User: The target is a cyclic nucleotide-binding domain protein from Cyanobacteriota, possibly just one domain of it. Where does this 78-residue minibinder sit on it?

Target: MLAECHPRSLLIGDAVMPRIRPAEIVEAWQKHGEPLLVPAGSVIFNAEEQGTTMYGLLEGEVVLKRGDQELERITAGDVFGEGAIAQDQHQRFSTAVAATDCKLATLDRERFLFLIHNSPVFALDVIASLSTRLRAIKGSLEPSQ

Starting binder: GRERERERERRRREYLAFAVYIYLFDPEAGRKALDLLQKVERGELSKEEAKEEIRKIPIKSPNPEKMREIINDALKNL

A model of the two together, with the target as the first chain:
Amino acid sequence: MLAECHPRSLLIGDAVMPRIRPAEIVEAWQKHGEPLLVPAGSVIFNAEEQGTTMYGLLEGEVVLKRGDQELERITAGDVFGEGAIAQDQHQRFSTAVAATDCKLATLDRERFLFLIHNSPVFALDVIASLSTRLRAIKGSLEPSQ
Amino acid sequence: GRERERERERRRREYLAFAVYIYLFDPEAGRKALDLLQKVERGELSKEEAKEEIRKIPIKSPNPEKMREIINDALKNL
């Protein structure tokens, strides 16, 4: 029976139903043990480096930048670094820096390919994350109302 | 202590991995399984009650009989 006292409960059913976010899928499938603990200010990878690891951000914030320009800010629950997995040359486009203390799960290209070969759901989740973030960037380029 | 905190974190990761496996075939079923296991972690449900409820969750899969066998076997070890 639907909850009658709260409109949000009606829209999302049971308000306590957990989400499984892309970072948590990376955590469940990371190759080795415990997540990485990365202090604020640390560089996770540099633009133009070669790399075949993507990351799930479990805690904290990560800034993606090029030179001095912040391009994007990644928040807990999301993923980053997948672009180098997908590109033929596996080259990082941006520098990733921990903006706060961060907790990272890792997923190498081999395990990424294993996941999407066995289930398209993870690939769709990554595409949805990228699509949402791209729409936000496009929105920030429009004149303020 | 530290040993108990590591054991709780290991259990959390085990429950998450179990639920993610289901999620990769049927996101709704995976979320339901995780909800039940998180209730176990919070003491709101016994592990055996959660396992019984998980057995009842229909899971969309290309091979439903194989999926059910895998899930039932995984639940024995959970």

Reply: It covers a largely nonpolar patch of helices and loops, including target Met17, Pro18, Ile20, Ile25, Trp29 and Val121, with acidic residues alongside. All structures and binding effects here are computed predictions, not experimental findings. Residues belong to the binder unless assigned to the target, and the baseline is the best design so far.

User: What is your verdict on L24I, K32M and D35Y together: help, hindrance or neither?

Reply: A predicted help, so this mutant becomes the baseline. In helix 1, Ile24 keeps target Trp29 but trades Ser119 for Leu115. In helix 2, Met32 packs against target Ile12 and Met17, while Tyr35 adds target Ala15 and a hydrogen bond to the Leu11 backbone. Arg13 gains a salt bridge to target Glu34. Fuller nonpolar coverage may help, though no change is isolated.

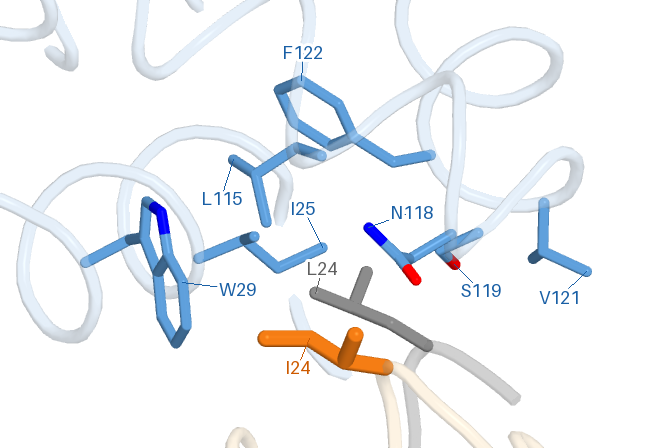
L24I near target Trp29 and Leu115, with the old side chain gray, the new orange and target residues blue. These views use one predicted model apiece and draw its polar contacts as dashes; the description keeps to bonds found in a majority of the models.

User: What happens to affinity with E9F and R31E?

Reply: Predicted affinity falls. Phe9 removes a like charge near target Glu27 but finds no partner. Glu31 exchanges arginine's backbone partner, target Pro18, for Ile20. These contacts don't explain the loss.

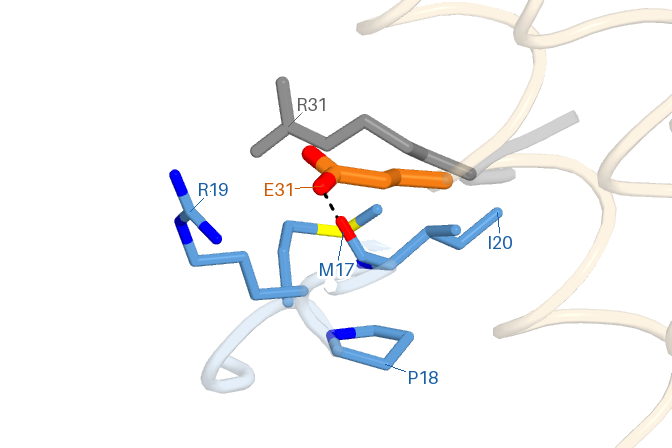
R31E beside target Pro18, Arg19 and Ile20.

User: If the baseline acquires Y35F, which way does binding move?

Reply: Probably nowhere, in the predictions, so Tyr35 stays. Phenylalanine loses the hydrogen bond to target Leu11, but keeps the packing and, along with Leu36, reaches target Ile12. The ring seems to matter more than the hydroxyl.

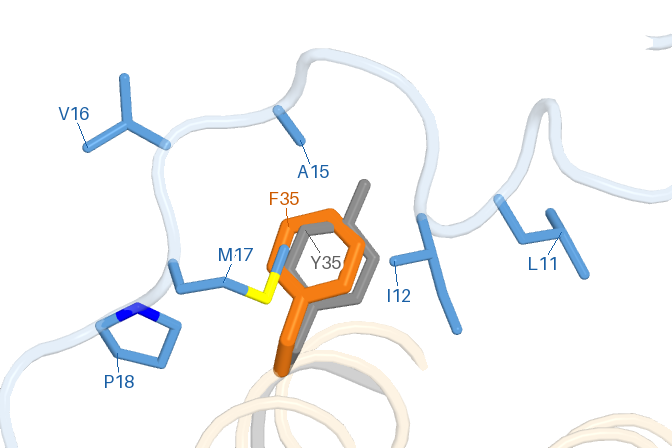
Y35F near target Leu11, Ile12 and Met17.

User: True or false: the P27I, G30F mutant binds less tightly than the baseline.

Reply: True, far less tightly by prediction, with no reliable placement. In helix 2, Pro27 rests on target Val121 and Gly30 grazes target Ile20. Larger side chains may not fit there.

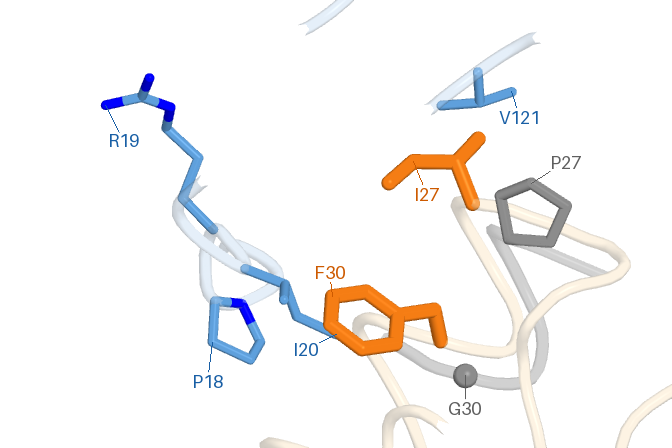
P27I and G30F laid onto the earlier pose, near target Ile20 and Val121.

User: Which binds more strongly, the baseline or Y23V with M32V and E53V?

Reply: The baseline, by a wide predicted margin, and the mutant's pose is uncertain. Tyr23 lies against target Ile20, Ile25 and Val121 and hydrogen-bonds to target Asp125. Valine lacks that reach and hydroxyl, although shortening Met32 or replacing peripheral Glu53 could contribute.

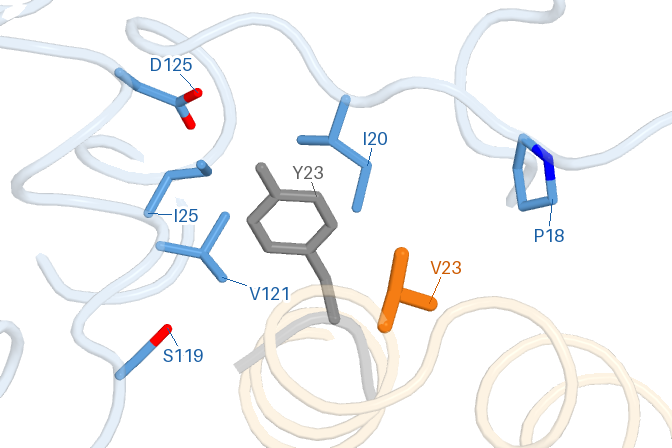
Y23V among target Ile20, Ile25, Val121 and Asp125.

User: Are L16D and F25Y a help, a hindrance or neither?

Reply: A predicted hindrance. Tyr25 settles against target Asn118, but Asp16 loses leucine's packing on target Glu24, and Arg12 loses its salt bridge to target Glu27. Aspartate probably suits this acidic stretch poorly.

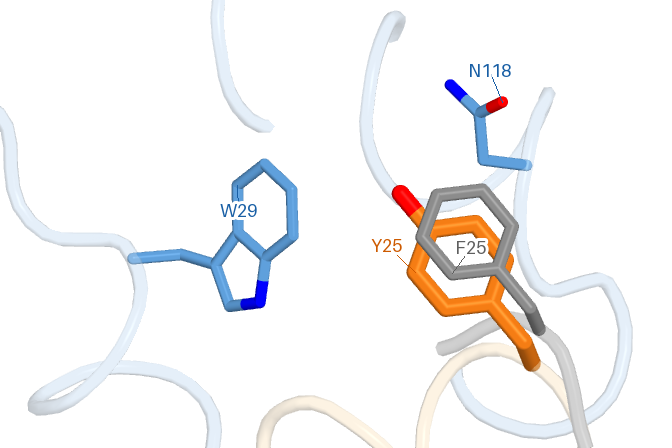
F25Y near target Trp29 and Asn118.

User: How does affinity respond to I24W and Q38M?

Reply: Computed affinity falls sharply, and no dependable pose emerges. Baseline Ile24 contacts target Trp29 and Leu115, while Gln38 contacts target Pro18. Tryptophan may be too bulky, but the two changes can't be separated.

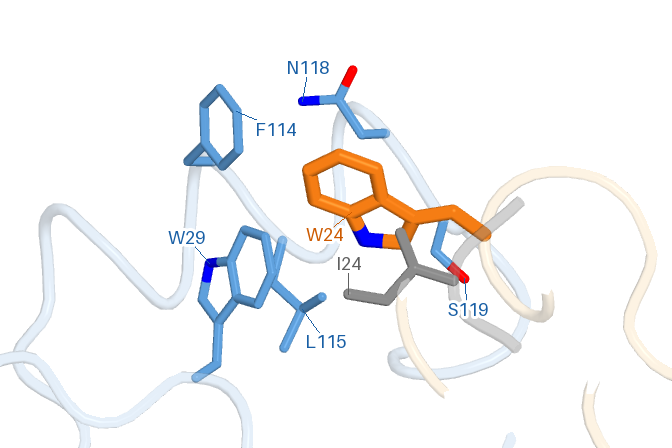
I24W beside target Trp29 and Leu115.

User: Suppose the baseline gains L16F. Where does binding go?

Reply: Downward, the predictions suggest. Phe16 keeps target Glu24 and adds Ile20, but the salt bridges from Arg12 to target Glu27 and Arg13 to target Glu34 disappear. The ring may nudge helix 1 away from those partners.

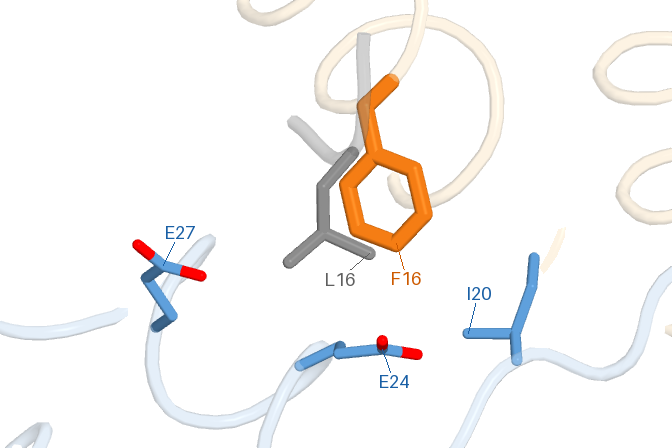
L16F near target Ile20, Glu24 and Glu27.

User: True or false: R12Y, R13M and M32F together weaken binding.

Reply: True, as modelled. The arginines' salt bridges to target Glu27 and Glu34 vanish, leaving Tyr12 skimming target Glu24 and Met13 against target Glu27. Phe32 also loses target Ile12. Lost charge pairing is a plausible cause.

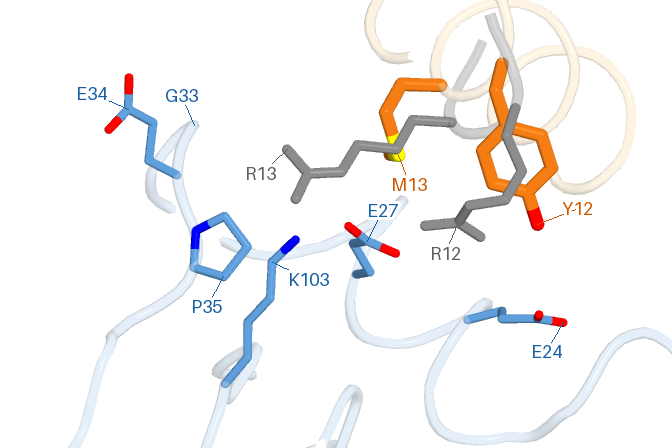
R12Y and R13M near target Glu24, Glu27 and Glu34.

User: How does E9Q with K39Y rank against the baseline?

Reply: The baseline is predicted to bind more strongly. Gln9 removes the like charge near target Glu27, and Tyr39 gives up only a glancing contact with target Leu11, so the contacts offer no clear reason.

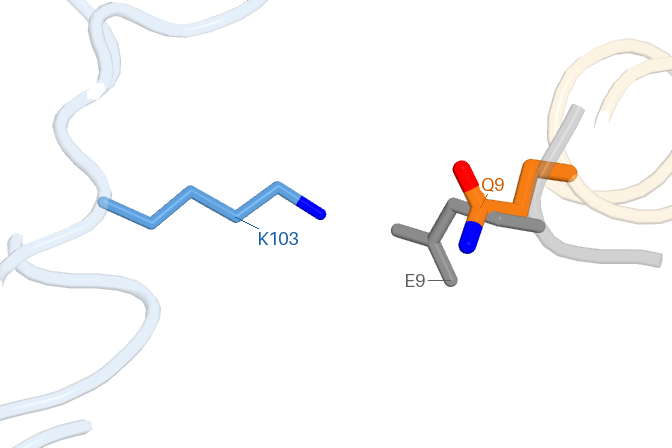
E9Q with target Lys103.

User: What is your verdict on L16A?

Reply: A hindrance to predicted binding. Alanine no longer reaches target Glu24, and the same salt bridges break as with Phe16. With aspartate, phenylalanine and alanine mutants all losing, leucine's size and shape may be what seats this part of helix 1.

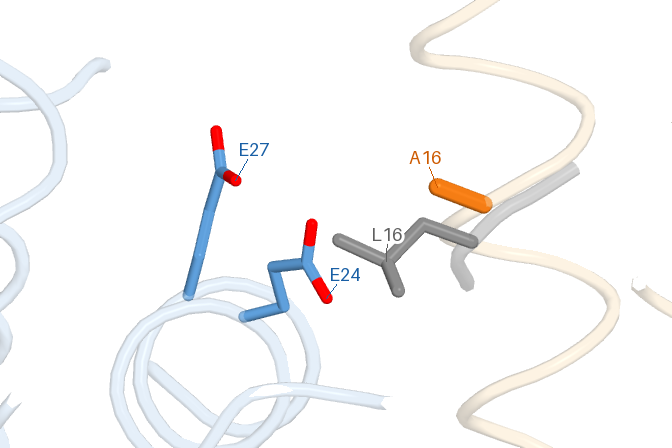
L16A beside target Glu24 and Glu27.

User: What happens to affinity with R31E alone?

Reply: Predicted affinity rises, making this the baseline. Arg31 touches target Met17 and bonds to the Pro18 backbone. Glu31 instead forms a salt bridge with target Arg19 and a hydrogen bond to the target's Ile20 backbone. Complementary charge likely helps, and the earlier paired loss now points to E9F.

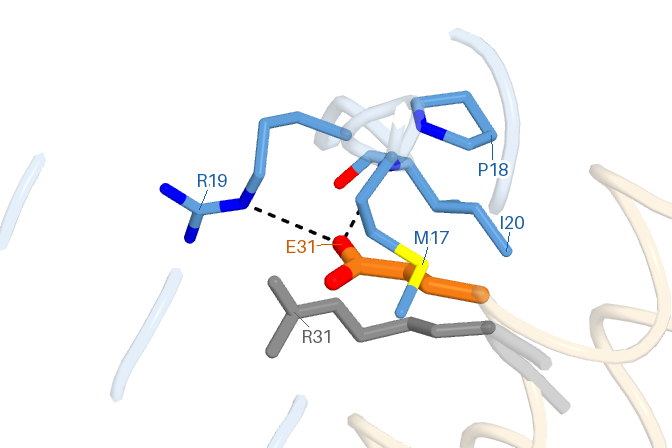
R31E alongside target Met17, Arg19 and Ile20.

User: If this baseline acquires I24L and L75A, which way does binding move?

Reply: Upward by prediction, and both carry forward. Leu24 retains target Trp29 and a backbone hydrogen bond to target Ser119, which Ile24 also makes in the Glu31 design, and regains target Leu115. Tyr35 recovers target Ala15. Position 75, in helix 4, has no lasting target contact, but could act indirectly.

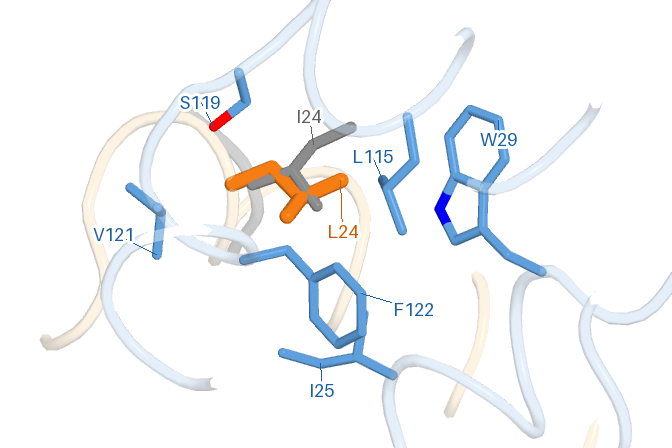
I24L among target Trp29, Leu115 and Ser119.

User: True or false: A19G with E31G binds less tightly.

Reply: True, with a large predicted loss. Gly31 gives up the bonds to target Arg19 and Ile20, the binder shifts, and Leu34 and Tyr35 lose packing. Position 19 still only brushes target Ile20. Both glycines might also loosen their helices.

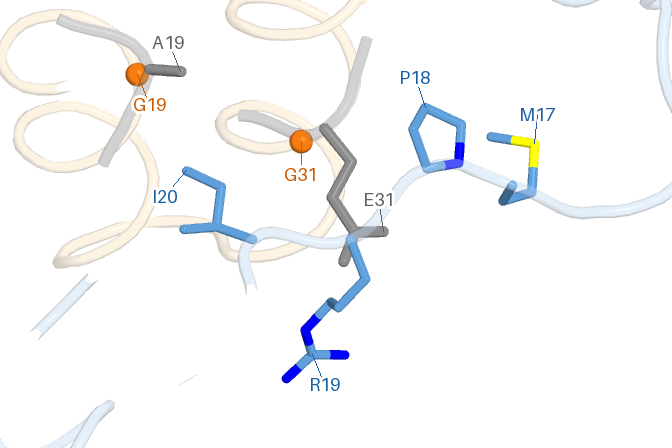
E31G and A19G near target Pro18, Arg19 and Ile20.

User: Rank E53N against the baseline: which is stronger?

Reply: Neither; the predictions look equivalent, so Glu53 stays. This helix 3 position swaps a faint touch on target Leu11 for packing against target Leu2, without evident benefit.

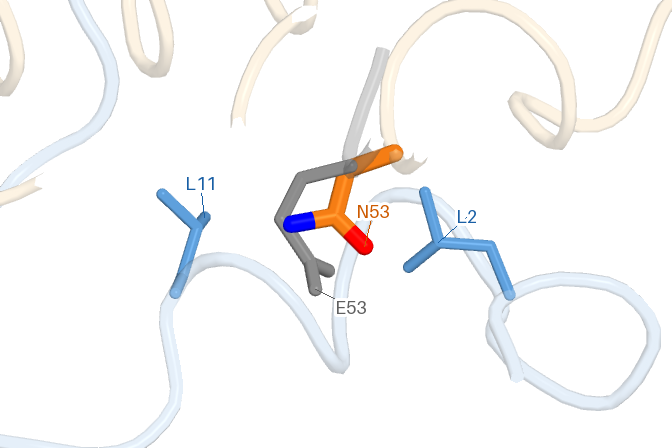
E53N near target Leu2 and Leu11.

User: Does K39R help or hinder?

Reply: Neither, as modelled, and Lys39 remains. Both side chains are positive, and neither holds a steady target contact.

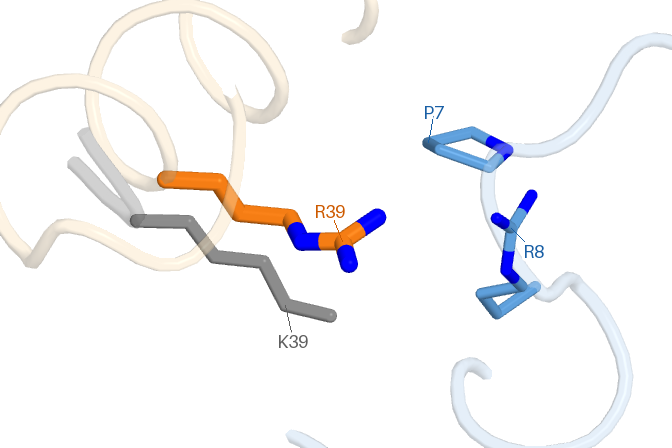
K39R with target Pro7 and Arg8.

User: What does Y35E do to affinity?

Reply: Expected affinity falls. Tyrosine spans target Ile12, Ala15, Met17 and Pro18, whereas glutamate keeps only the proline. A charged side chain seems a poor cover for this nonpolar surface.

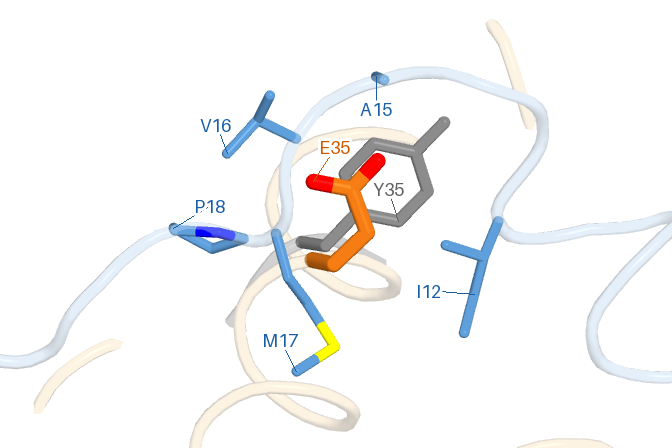
Y35E near target Ile12, Ala15, Met17 and Pro18.

User: Where would binding move with Y35N and P58H?

Reply: Steeply downward in the predictions, without a trustworthy pose. Losing the ring again probably hurts, but replacing Pro58, a loop residue that scarcely meets target Leu11, may also disturb the fold.

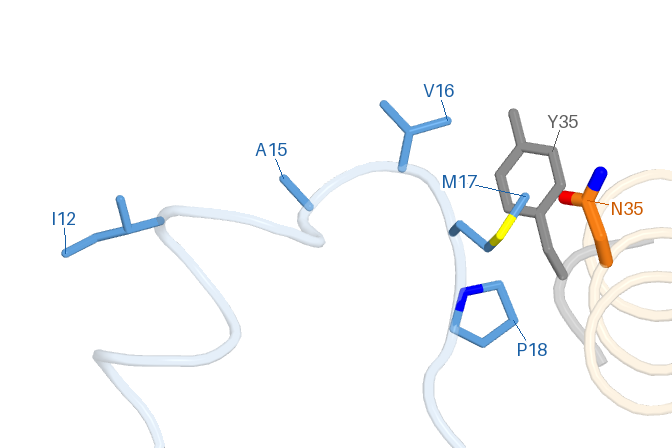
Y35N beside target Ala15, Met17 and Pro18.

User: True or false: the F25K, E41M mutant binds less tightly.

Reply: False; it is predicted to bind more tightly and becomes the baseline. Neither position 25 in helix 1 nor 41 in helix 2 steadily touches the target before or after, so contacts leave the gain unexplained.

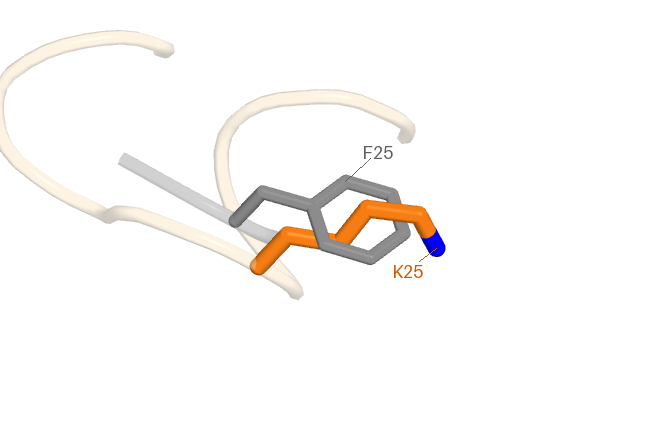
F25K, with no target residue close enough to draw.

User: Which design is best overall?

Reply: That latest mutant, predicted to bind far better than the start. It carries F25K, R31E, K32M, D35Y, E41M and L75A, with Leu24 restored.

Final binder: GRERERERERRRREYLAFAVYIYLKDPEAGEMALYLLQKVMRGELSKEEAKEEIRKIPIKSPNPEKMREIINDAAKNL

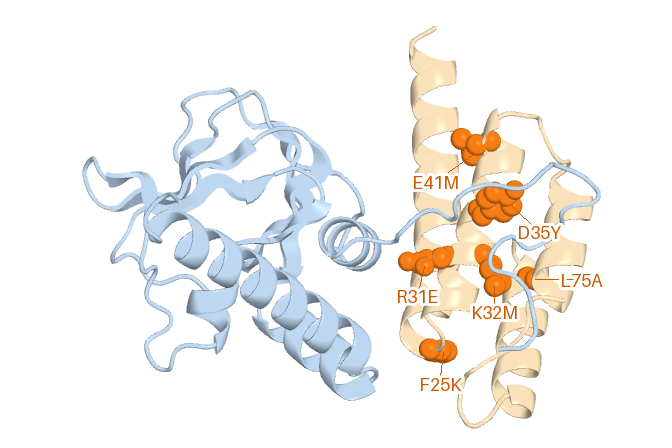
The final complex, with the target pale blue, the binder pale orange and side chains that differ from the start as orange spheres.

User: What does this target want from a binder?

Reply: On helix 1, the predictions favor arginines at 12 and 13 facing target Glu27 and Glu34, and leucine at 16. Val20, Tyr23 and a medium aliphatic residue at 24 cover the nonpolar center, with Tyr23 also bonding to target Asp125. On helix 2, they favor glutamate at 31 for target Arg19, Leu34 against target Pro18 and Ile20, and an aromatic ring at 35.

They disfavor shrinking or enlarging Leu16 and replacing the ring at 35 with a small polar or acidic group. Bulk at 24, 27 and 30, valine at 23 and glycine at 19 and 31 also look risky, though that evidence comes from combined changes.